An aspartate on one helix of this bacterial HPt domain-containing protein offers a negative charge right beside a hydrophobic patch of methionine, isoleucine and valine. Our binder, a nanobody, has to meet both kinds of surface.

Target sequence: MTETILNQSMIKDIQDVMGDEAIEVISELIHSFLRDAPKQIVKMKDGVVENDREVVLLAAHTLKGSSANIGAEFLSSTSFELEMTAESDDIPLILSKINNIENAFNTTKAELQRVASNF

Starting nanobody: QVQLVESGGGLVQAGGSLRLSCAASGFTLSISIAAWYRQAPGKEREWVAAIDSGTGITRYADSVKGRFTISRDNAKNTVYLQMNSLKPEDTAVYYCNVLDFSFDGPYEQYWGQGTQVTVSA

A model of the two together, with the target as the first chain:
């Protein structure tokens, strides 16, 4: 359960191409993700405040993609749930889904930080 | 449809220079690792050079260090390999490889079809 946060195929390919520099490259990918993901969650919340469902949808779409790319499958899945329904759910349900995404991100953050500490 | 298209290969005399290009379409190189590989007749494909967009780190095989330079132009969505001081042993088909970390989906990697470089003595 704890070994699959990072996409293992991606890690192997980076190691094959970057050699001794692979750890620095992977660390920057993790850092970049952890810097950018909270911005998407802020955009989701702002979209609700502004009554702009397209903003909510686009932020969820972006987080779904970046989470899938780095291998954070649960966060990607919870982001996808919001993306699919952002234009149809009532506001309380949208807020509930944003809360689920935020919780999934906090778990993902802890896992990525643990992986990075073992470099 | 995702494509990598190499160009710039050809015939050149030893000591000469060529610049290879790898143009990407269907995805963005700005979050990627790009690499060049080569395969000479009768030999296994070998890694030549790589560049990571996130860190800016470049790497080169020992056999090409000081002669080859990898670079990218994000505005043109293109990766380059500048090859100077070419030797007959650089003769090979050169392939572009990209590890795509785009935000729009799962991790993927892509290969081009290759471009022939021939270096005559």
């Amino acid at each position: 359960m704890t070994e699959t946060i990072l996409n293992q195929s991606m890690i192997k390919d980076i190691q094959d191409v970057m050699g001794d520099e692979a750890i620095e490259v992977i660390s920057e990918l993790i850092h970049s993700f952890l810097r950018d993901a909270p911005k998407q969650i802020v955009k989701m919340k702002d979209g609700v405040v502004e009554n702009d469902r397209e903003v909510v949808l686009l932020a969820a779409h972006t987080l779904k993609g970046s989470s899938a790319n780095i291998g954070a499958e649960f966060l990607s899945s919870t982001s996808f749930e919001l993306e699919m329904t952002a234009e149809s759910d009532d506001i309380p349900l949208i807020l509930s889904k944003i809360n689920n995404i935020e919780n999934a991100f906090n778990t993902t953050k802890a896992e990525l930080q643990r992986v990075a500490s073992n470099f | 449809q995702v494509q990598l298209v190499e160009s710039g290969g050809g015939l050149v005399q030893a000591g000469g220079s060529l610049r290879l290009s790898c143009a990407a379409s269907g995805f963005t190189l700005s979050i990627s690792i790009a690499a060049w590989y080569r395969q000479a007749p009768g030999k296994e494909r070998e890694w030549v050079a790589a560049i990571d967009s996130g860190t800016g780190i470049t790497r080169y095989a020992d056999s090409v260090k000081g002669r080859f330079t990898i670079s990218r132009d994000n505005a043109k969505n293109t990766v380059y390999l500048q090859m100077n001081s070419l030797k007959p042993e650089d003769t090979a088909v050169y392939y572009c490889n990209v590890l795509d970390f785009s935000f729009d989906g799962p991790y993927e990697q892509y290969w081009g079809q290759g471009t022939q470089v021939t270096v005559s003595a």

Every structure here is computed, and each change in binding is a model's prediction about the interface, with nothing measured. Numbering runs sequentially along each chain, without an antibody scheme.

At the start, the nanobody's CDR1 and CDR2 loops cover the target's stretch from Ile14 to Glu28, while CDR3 reaches that aspartate, Asp13, along with Met10, Ser66 and Asn69. Each candidate mutates the working design, the best nanobody so far, and its mutations carry forward only if it is favored.

## Candidate 1: position 107

Q: What does leucine in place of Tyr107 do in CDR3?

A: The predicted effect is negative. Tyrosine lies against the target's Met10 and Asp13 and hydrogen-bonds to the aspartate. Leucine keeps Met10 and gains a backbone bond to the target's Asn69, but has no hydroxyl for Asp13. The nanobody's Gln109 loses its Asp13 bond too, so neglecting this acid is the likely cost.

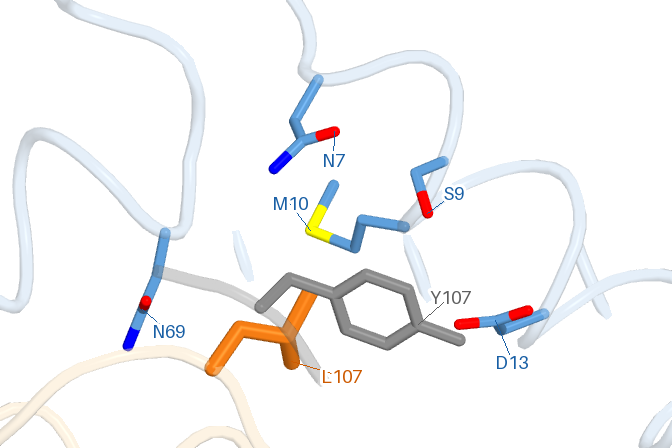
Leucine (orange) in place of Tyr107 (gray), with the target's Met10, Asp13 and Asn69 in blue. Here and below, any dashes link polar atoms that lie close in one sampled model; the discussion ignores those that don't recur across predictions.

## Candidate 2: positions 33, 52 and 101

Q: How about leucine in place of Ile33, isoleucine in place of Asp52 and tyrosine in place of Phe101?

A: The calculation strongly disfavors them. The original residues cover the target's hydrophobic patch: Ile33 meets Ile14 and Met18, Asp52 meets Val25, and Phe101 meets Met10, Ile14 and Leu29. The variant cannot be placed reliably, so no single mutation can be blamed.

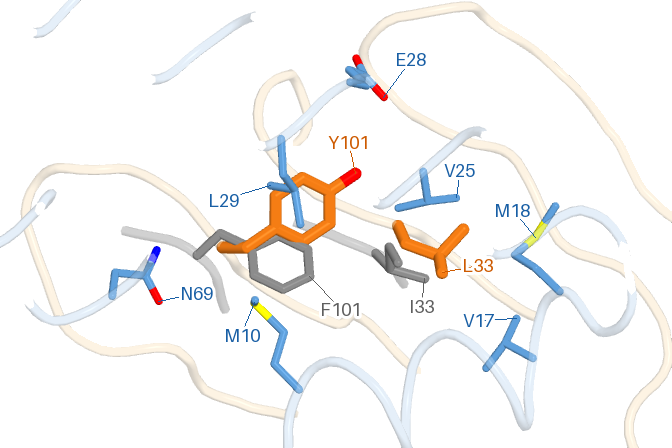
Tyrosine in place of Phe101 and leucine in place of Ile33, with the target's Met10, Met18 and Leu29.

## Candidate 3: positions 99 and 104

Q: What follows from asparagine in place of Leu99 and phenylalanine in place of Asp104?

A: The predicted effect is large and negative. Leucine rests against the target's Asp13 and Ile14, whereas polar asparagine only grazes Asp13 and Val17. Asp104 hardly reaches the target's Gly65, and phenylalanine finds no lasting partner. Hydrophobic contact is apparently given up with little in return.

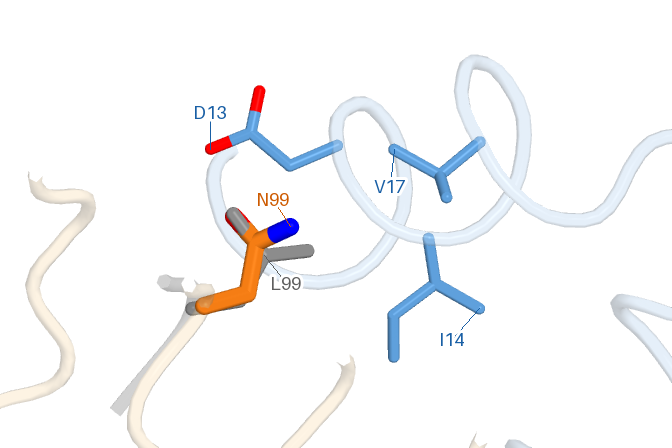
Asparagine in place of Leu99, with the target's Asp13, Ile14 and Val17.

## Candidate 4: positions 33, 59 and 109

Q: And leucine in place of Ile33, glutamine in place of Arg59 and tyrosine in place of Gln109?

A: This set is heavily disfavored, and the model settles on no dependable complex. Arg59 normally hydrogen-bonds to the target's backbone at Val17 and Met18, where a helix ends and exposed carbonyls suit a positive charge. Shorter, neutral glutamine may fall short, though Ile33's hydrophobic contacts and Gln109's bond to Asp13 are also at stake.

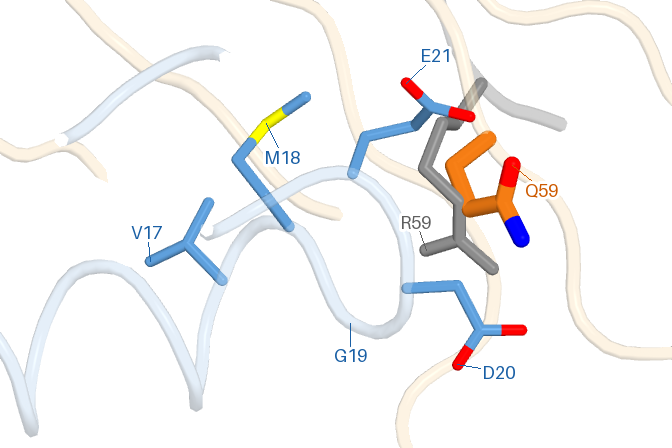
Glutamine in place of Arg59, with the target's Val17, Met18 and Glu21.

## Candidate 5: positions 103 and 109

Q: What happens with glycine in place of Phe103 and lysine in place of Gln109?

A: The calculation favors the pair, which enters the working design. Glutamine's hydrogen bond to the target's Asp13 becomes a lysine salt bridge. Phenylalanine leaned on the target's Ser66 and bonded to its backbone, while glycine's backbone bonds to Asn69 instead. The nanobody's Tyr107 also gains bonding to the target's Ser9. Charge pairing and a more flexible loop could both contribute.

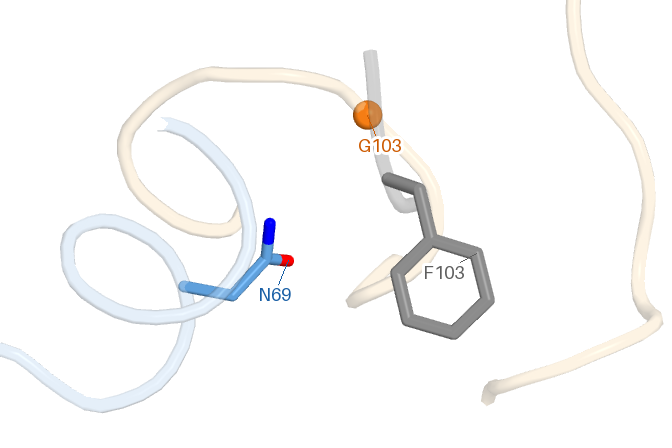
Glycine in place of Phe103 near the target's Asn69, with the earlier nanobody overlaid on the new pose.

## Candidate 6: positions 33, 57 and 104

Q: Where do glutamate in place of Ile33, valine in place of Ile57 and serine in place of Asp104 lead?

A: To a strongly negative predicted effect, with no trustworthy binding geometry. Ile33 sits among the target's Ile14, Val17, Met18 and Val25, plausibly a poor home for a charge. However, Ile57 against the target's Met18, Glu21 and Glu24, and Asp104 against its His61, change at the same time.

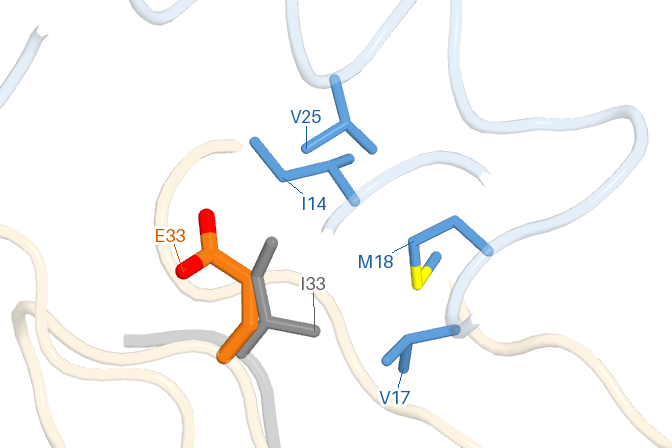
Glutamate in place of Ile33, overlaid on the earlier pose, with the target's Ile14, Val17, Met18 and Val25.

## Candidate 7: positions 99, 100 and 105

Q: How does CDR3 take asparagine in place of Leu99, serine in place of Asp100 and serine in place of Gly105?

A: The trio is disfavored. Asparagine again loses the target's Ile14, and Ser100 gives up the aspartate's faint contact with Asn69. The backbones at nanobody positions 103 and 105 stop bonding to Asn69, although Tyr107's starts. Both the hydrophobic fit and the loop's shape seem to suffer.

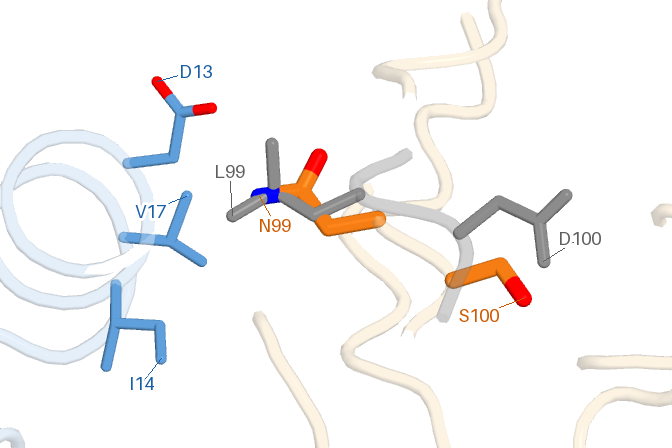
Asparagine in place of Leu99 and serine in place of Asp100, with the target's Asp13, Ile14 and Val17.

## Candidate 8: positions 33 and 52

Q: What about leucine in place of Ile33 with glutamate in place of Asp52?

A: The predicted effect is negative. Leucine keeps the target's Ile14, Val17 and Met18 but misses Val25. Glutamate touches Val25 as aspartate did, perhaps bringing its charge too near the target's Glu28. The nanobody's Phe101 and Gly103 also lose contact with Asn69.

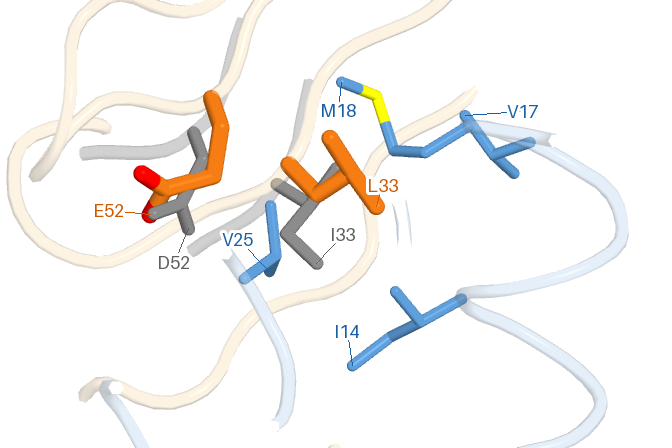
Leucine in place of Ile33 and glutamate in place of Asp52, with the target's Ile14, Val17, Met18 and Val25.

## Candidate 9: positions 33, 52 and 57

Q: What comes of valine in place of Ile33, tyrosine in place of Asp52 and leucine in place of Ile57?

A: Together they have a positive predicted effect and join the working design. Aspartate met only the target's Val25, but tyrosine spans Val25 and Glu28 and hydrogen-bonds to the glutamate. Smaller Val33 retains just the target's Val17 and Met18, and Leu57 keeps isoleucine's partners. Tyrosine is a tempting explanation, but it is never tested alone.

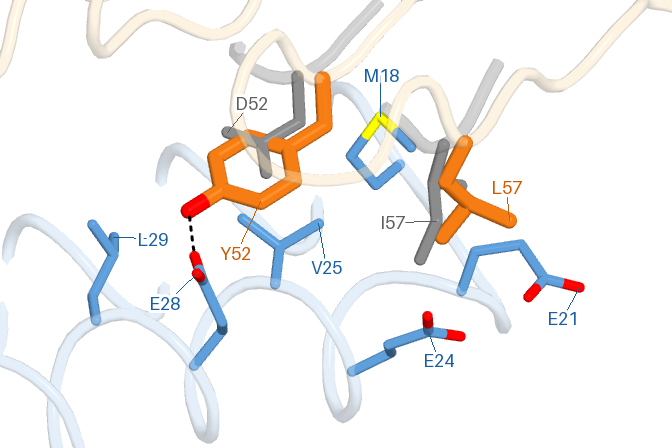
Leucine in place of Ile57 and tyrosine in place of Asp52, with the target's Met18, Glu24, Val25 and Glu28.

## Candidate 10: positions 59 and 101

Q: How do valine in place of Arg59 and lysine in place of Phe101 fare?

A: They are sharply disfavored by the calculation. The nanobody moves to a different pose, with Val59 against the target's Val48 and Ile91, and Lys101 against its Asn100. Valine cannot make arginine's bonds to the helix end, and lysine would bring charge to the target's Met10, Ile14 and Leu29. Either might undo the original arrangement.

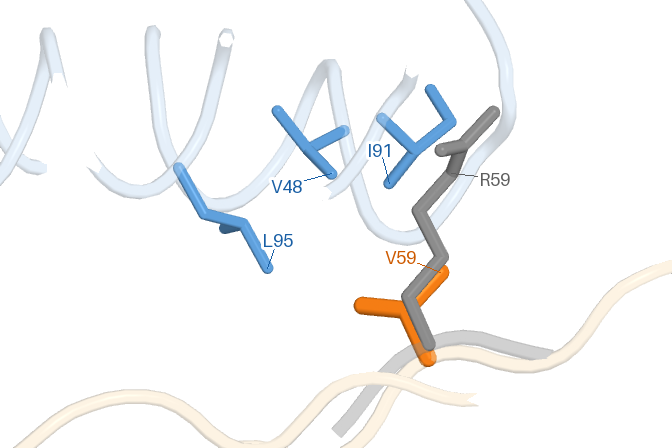
Valine in place of Arg59 near the target's Val48, Ile91 and Leu95, with the earlier nanobody overlaid on the new pose.

## Candidate 11: position 105

Q: What does aspartate in place of Gly105 change?

A: Its predicted effect is negative. Glycine's backbone hydrogen-bonds to the target's Asn69, while aspartate merely brushes Gly65 and Asn69. The neighboring Pro106 and Tyr107 lose contact with the target's Ala68 and Ser9, respectively. A side chain here probably keeps the loop from lying close.

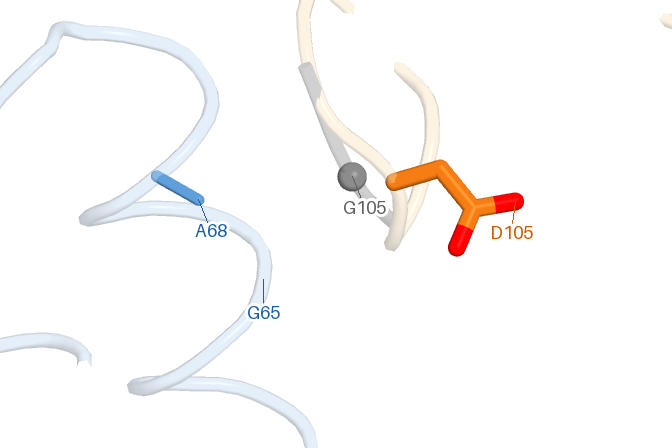
Aspartate in place of Gly105, with the target's Gly65 and Ala68.

## Candidate 12: position 102

Q: And leucine in place of Ser102?

A: The calculation disfavors it. Both residues only skim the target's Asn69, so local contacts explain little. Further along, the nanobody's Gly105 loses its bond to Asn69's backbone and Pro106 leaves the target's Ala68, suggesting that the loop shifts.

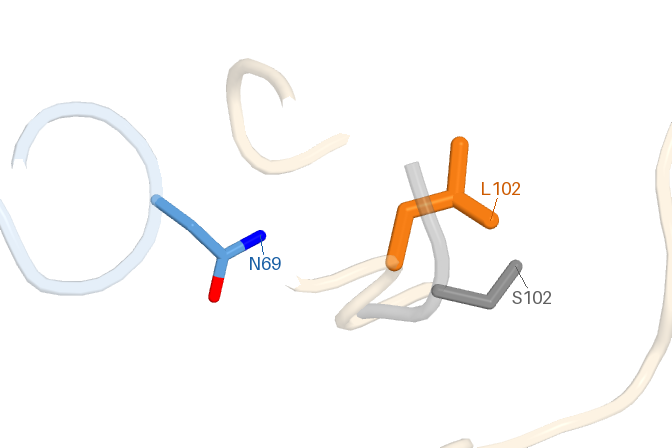
Leucine in place of Ser102, with the target's Asn69.

## Candidate 13: positions 52, 99 and 107

Q: What results from lysine in place of Tyr52, isoleucine in place of Leu99 and histidine in place of Tyr107?

A: The combination is disfavored. Lysine trades tyrosine's hydrogen bond to the target's Glu28 for a salt bridge, and isoleucine swaps the target's Ile14 for Val17. Histidine still bonds to Asp13 but lacks tyrosine's bonds to the target's Ser9 and Met10. The new charge pair apparently cannot offset the losses.

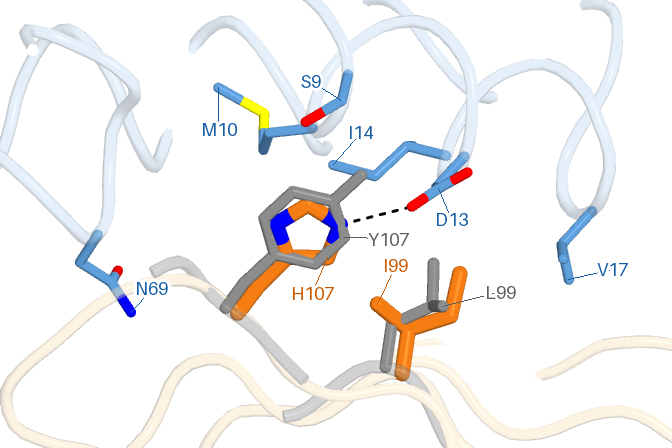
Histidine in place of Tyr107 and isoleucine in place of Leu99, with the target's Ser9, Met10, Asp13 and Ile14.

## Candidate 14: position 109

Q: What is the effect of phenylalanine in place of Lys109?

A: Negative, by the prediction. The ring lies against the target's Asp13 but cannot form lysine's salt bridge, which suggests that this acid wants a complementary charge more than extra bulk.

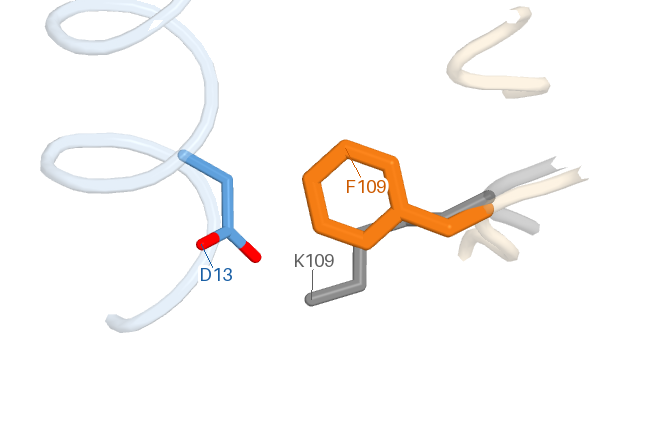
Phenylalanine in place of Lys109, with the target's Asp13.

## Candidate 15: position 101

Q: How does threonine in place of Phe101 do?

A: The calculation favors it, and the working design keeps it. Threonine retains the target's Met10 and Leu29 while giving up Ile14 and a backbone bond to Asn69. Meanwhile, the backbones of the nanobody's Asp100 and Gly103 gain bonds to the target's Asn69 and Ser66, respectively. The smaller side chain may let CDR3 settle better, even as Tyr107 loses some hydrogen bonding.

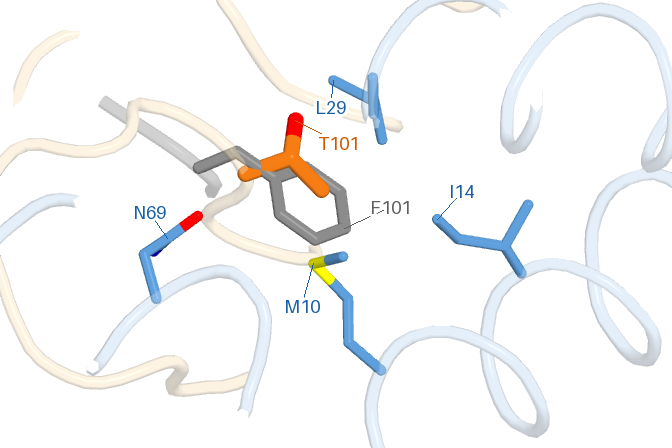
Threonine in place of Phe101, with the target's Met10, Ile14, Leu29 and Asn69.

## Candidate 16: positions 57, 105 and 107

Q: What about aspartate in place of Leu57, proline in place of Gly105 and lysine in place of Tyr107?

A: The predicted effect is strongly negative, and no credible complex emerges. Each mutation is a suspect. Aspartate would face the target's acidic Glu21 and Glu24, proline lacks the backbone NH that glycine can offer Asn69, and lysine removes the ring covering the target's Ser9, Met10 and Asp13.

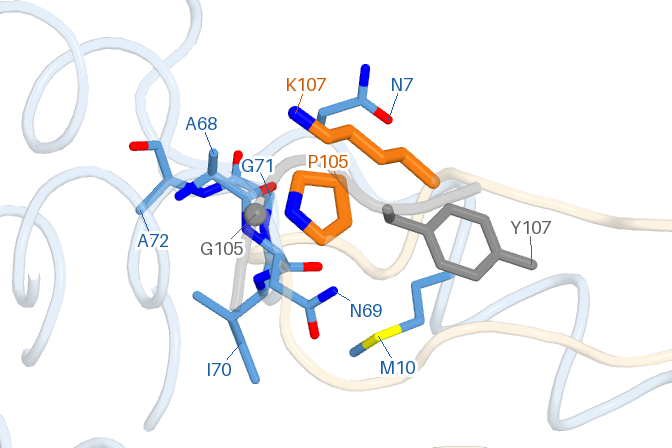
Lysine in place of Tyr107 and proline in place of Gly105, overlaid on the earlier pose, with the target's Met10, Ala68 and Asn69.

## The resulting design

The best design is candidate 15, with Val33, Tyr52, Leu57, Thr101, Gly103 and Lys109. The calculation favors it greatly over the start and predicts its interface with confidence.

Final nanobody: QVQLVESGGGLVQAGGSLRLSCAASGFTLSISVAAWYRQAPGKEREWVAAIYSGTGLTRYADSVKGRFTISRDNAKNTVYLQMNSLKPEDTAVYYCNVLDTSGDGPYEKYWGQGTQVTVSA

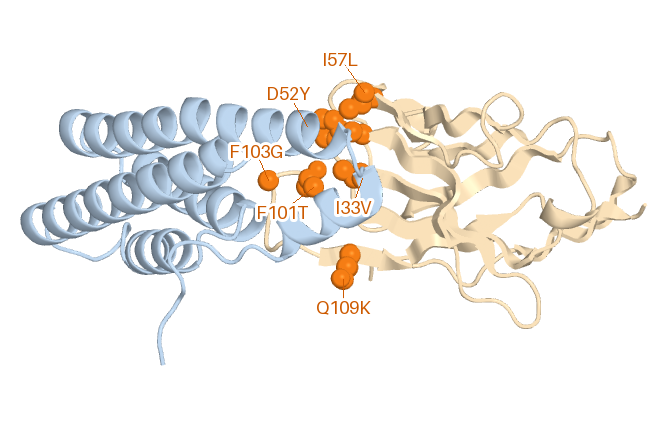
The final complex, with the target in pale blue, the nanobody in pale orange and the side chains that differ from the start as orange spheres.

## What the target wants

The predictions favor polar partners for the target's Asp13: lysine at nanobody position 109 and tyrosine at 107. A purely hydrophobic replacement at either is disfavored.

Over the target's hydrophobic patch, they favor modest, uncharged side chains: Val33, Leu57, Leu99 and Thr101. At its edges, Tyr52 bonds to the target's Glu28 and Arg59 to the helix end. Of these six positions, only 101 is tested in isolation.

Near the target's Ser66 and Asn69, the nanobody's backbone does the bonding, and the favored loop has glycines at 103 and 105 and serine at 102. The predictions argue against enlarging 102 or 105 and, more tentatively, against replacing Arg59, putting charge into the hydrophobic patch or adding acids opposite the target's glutamates.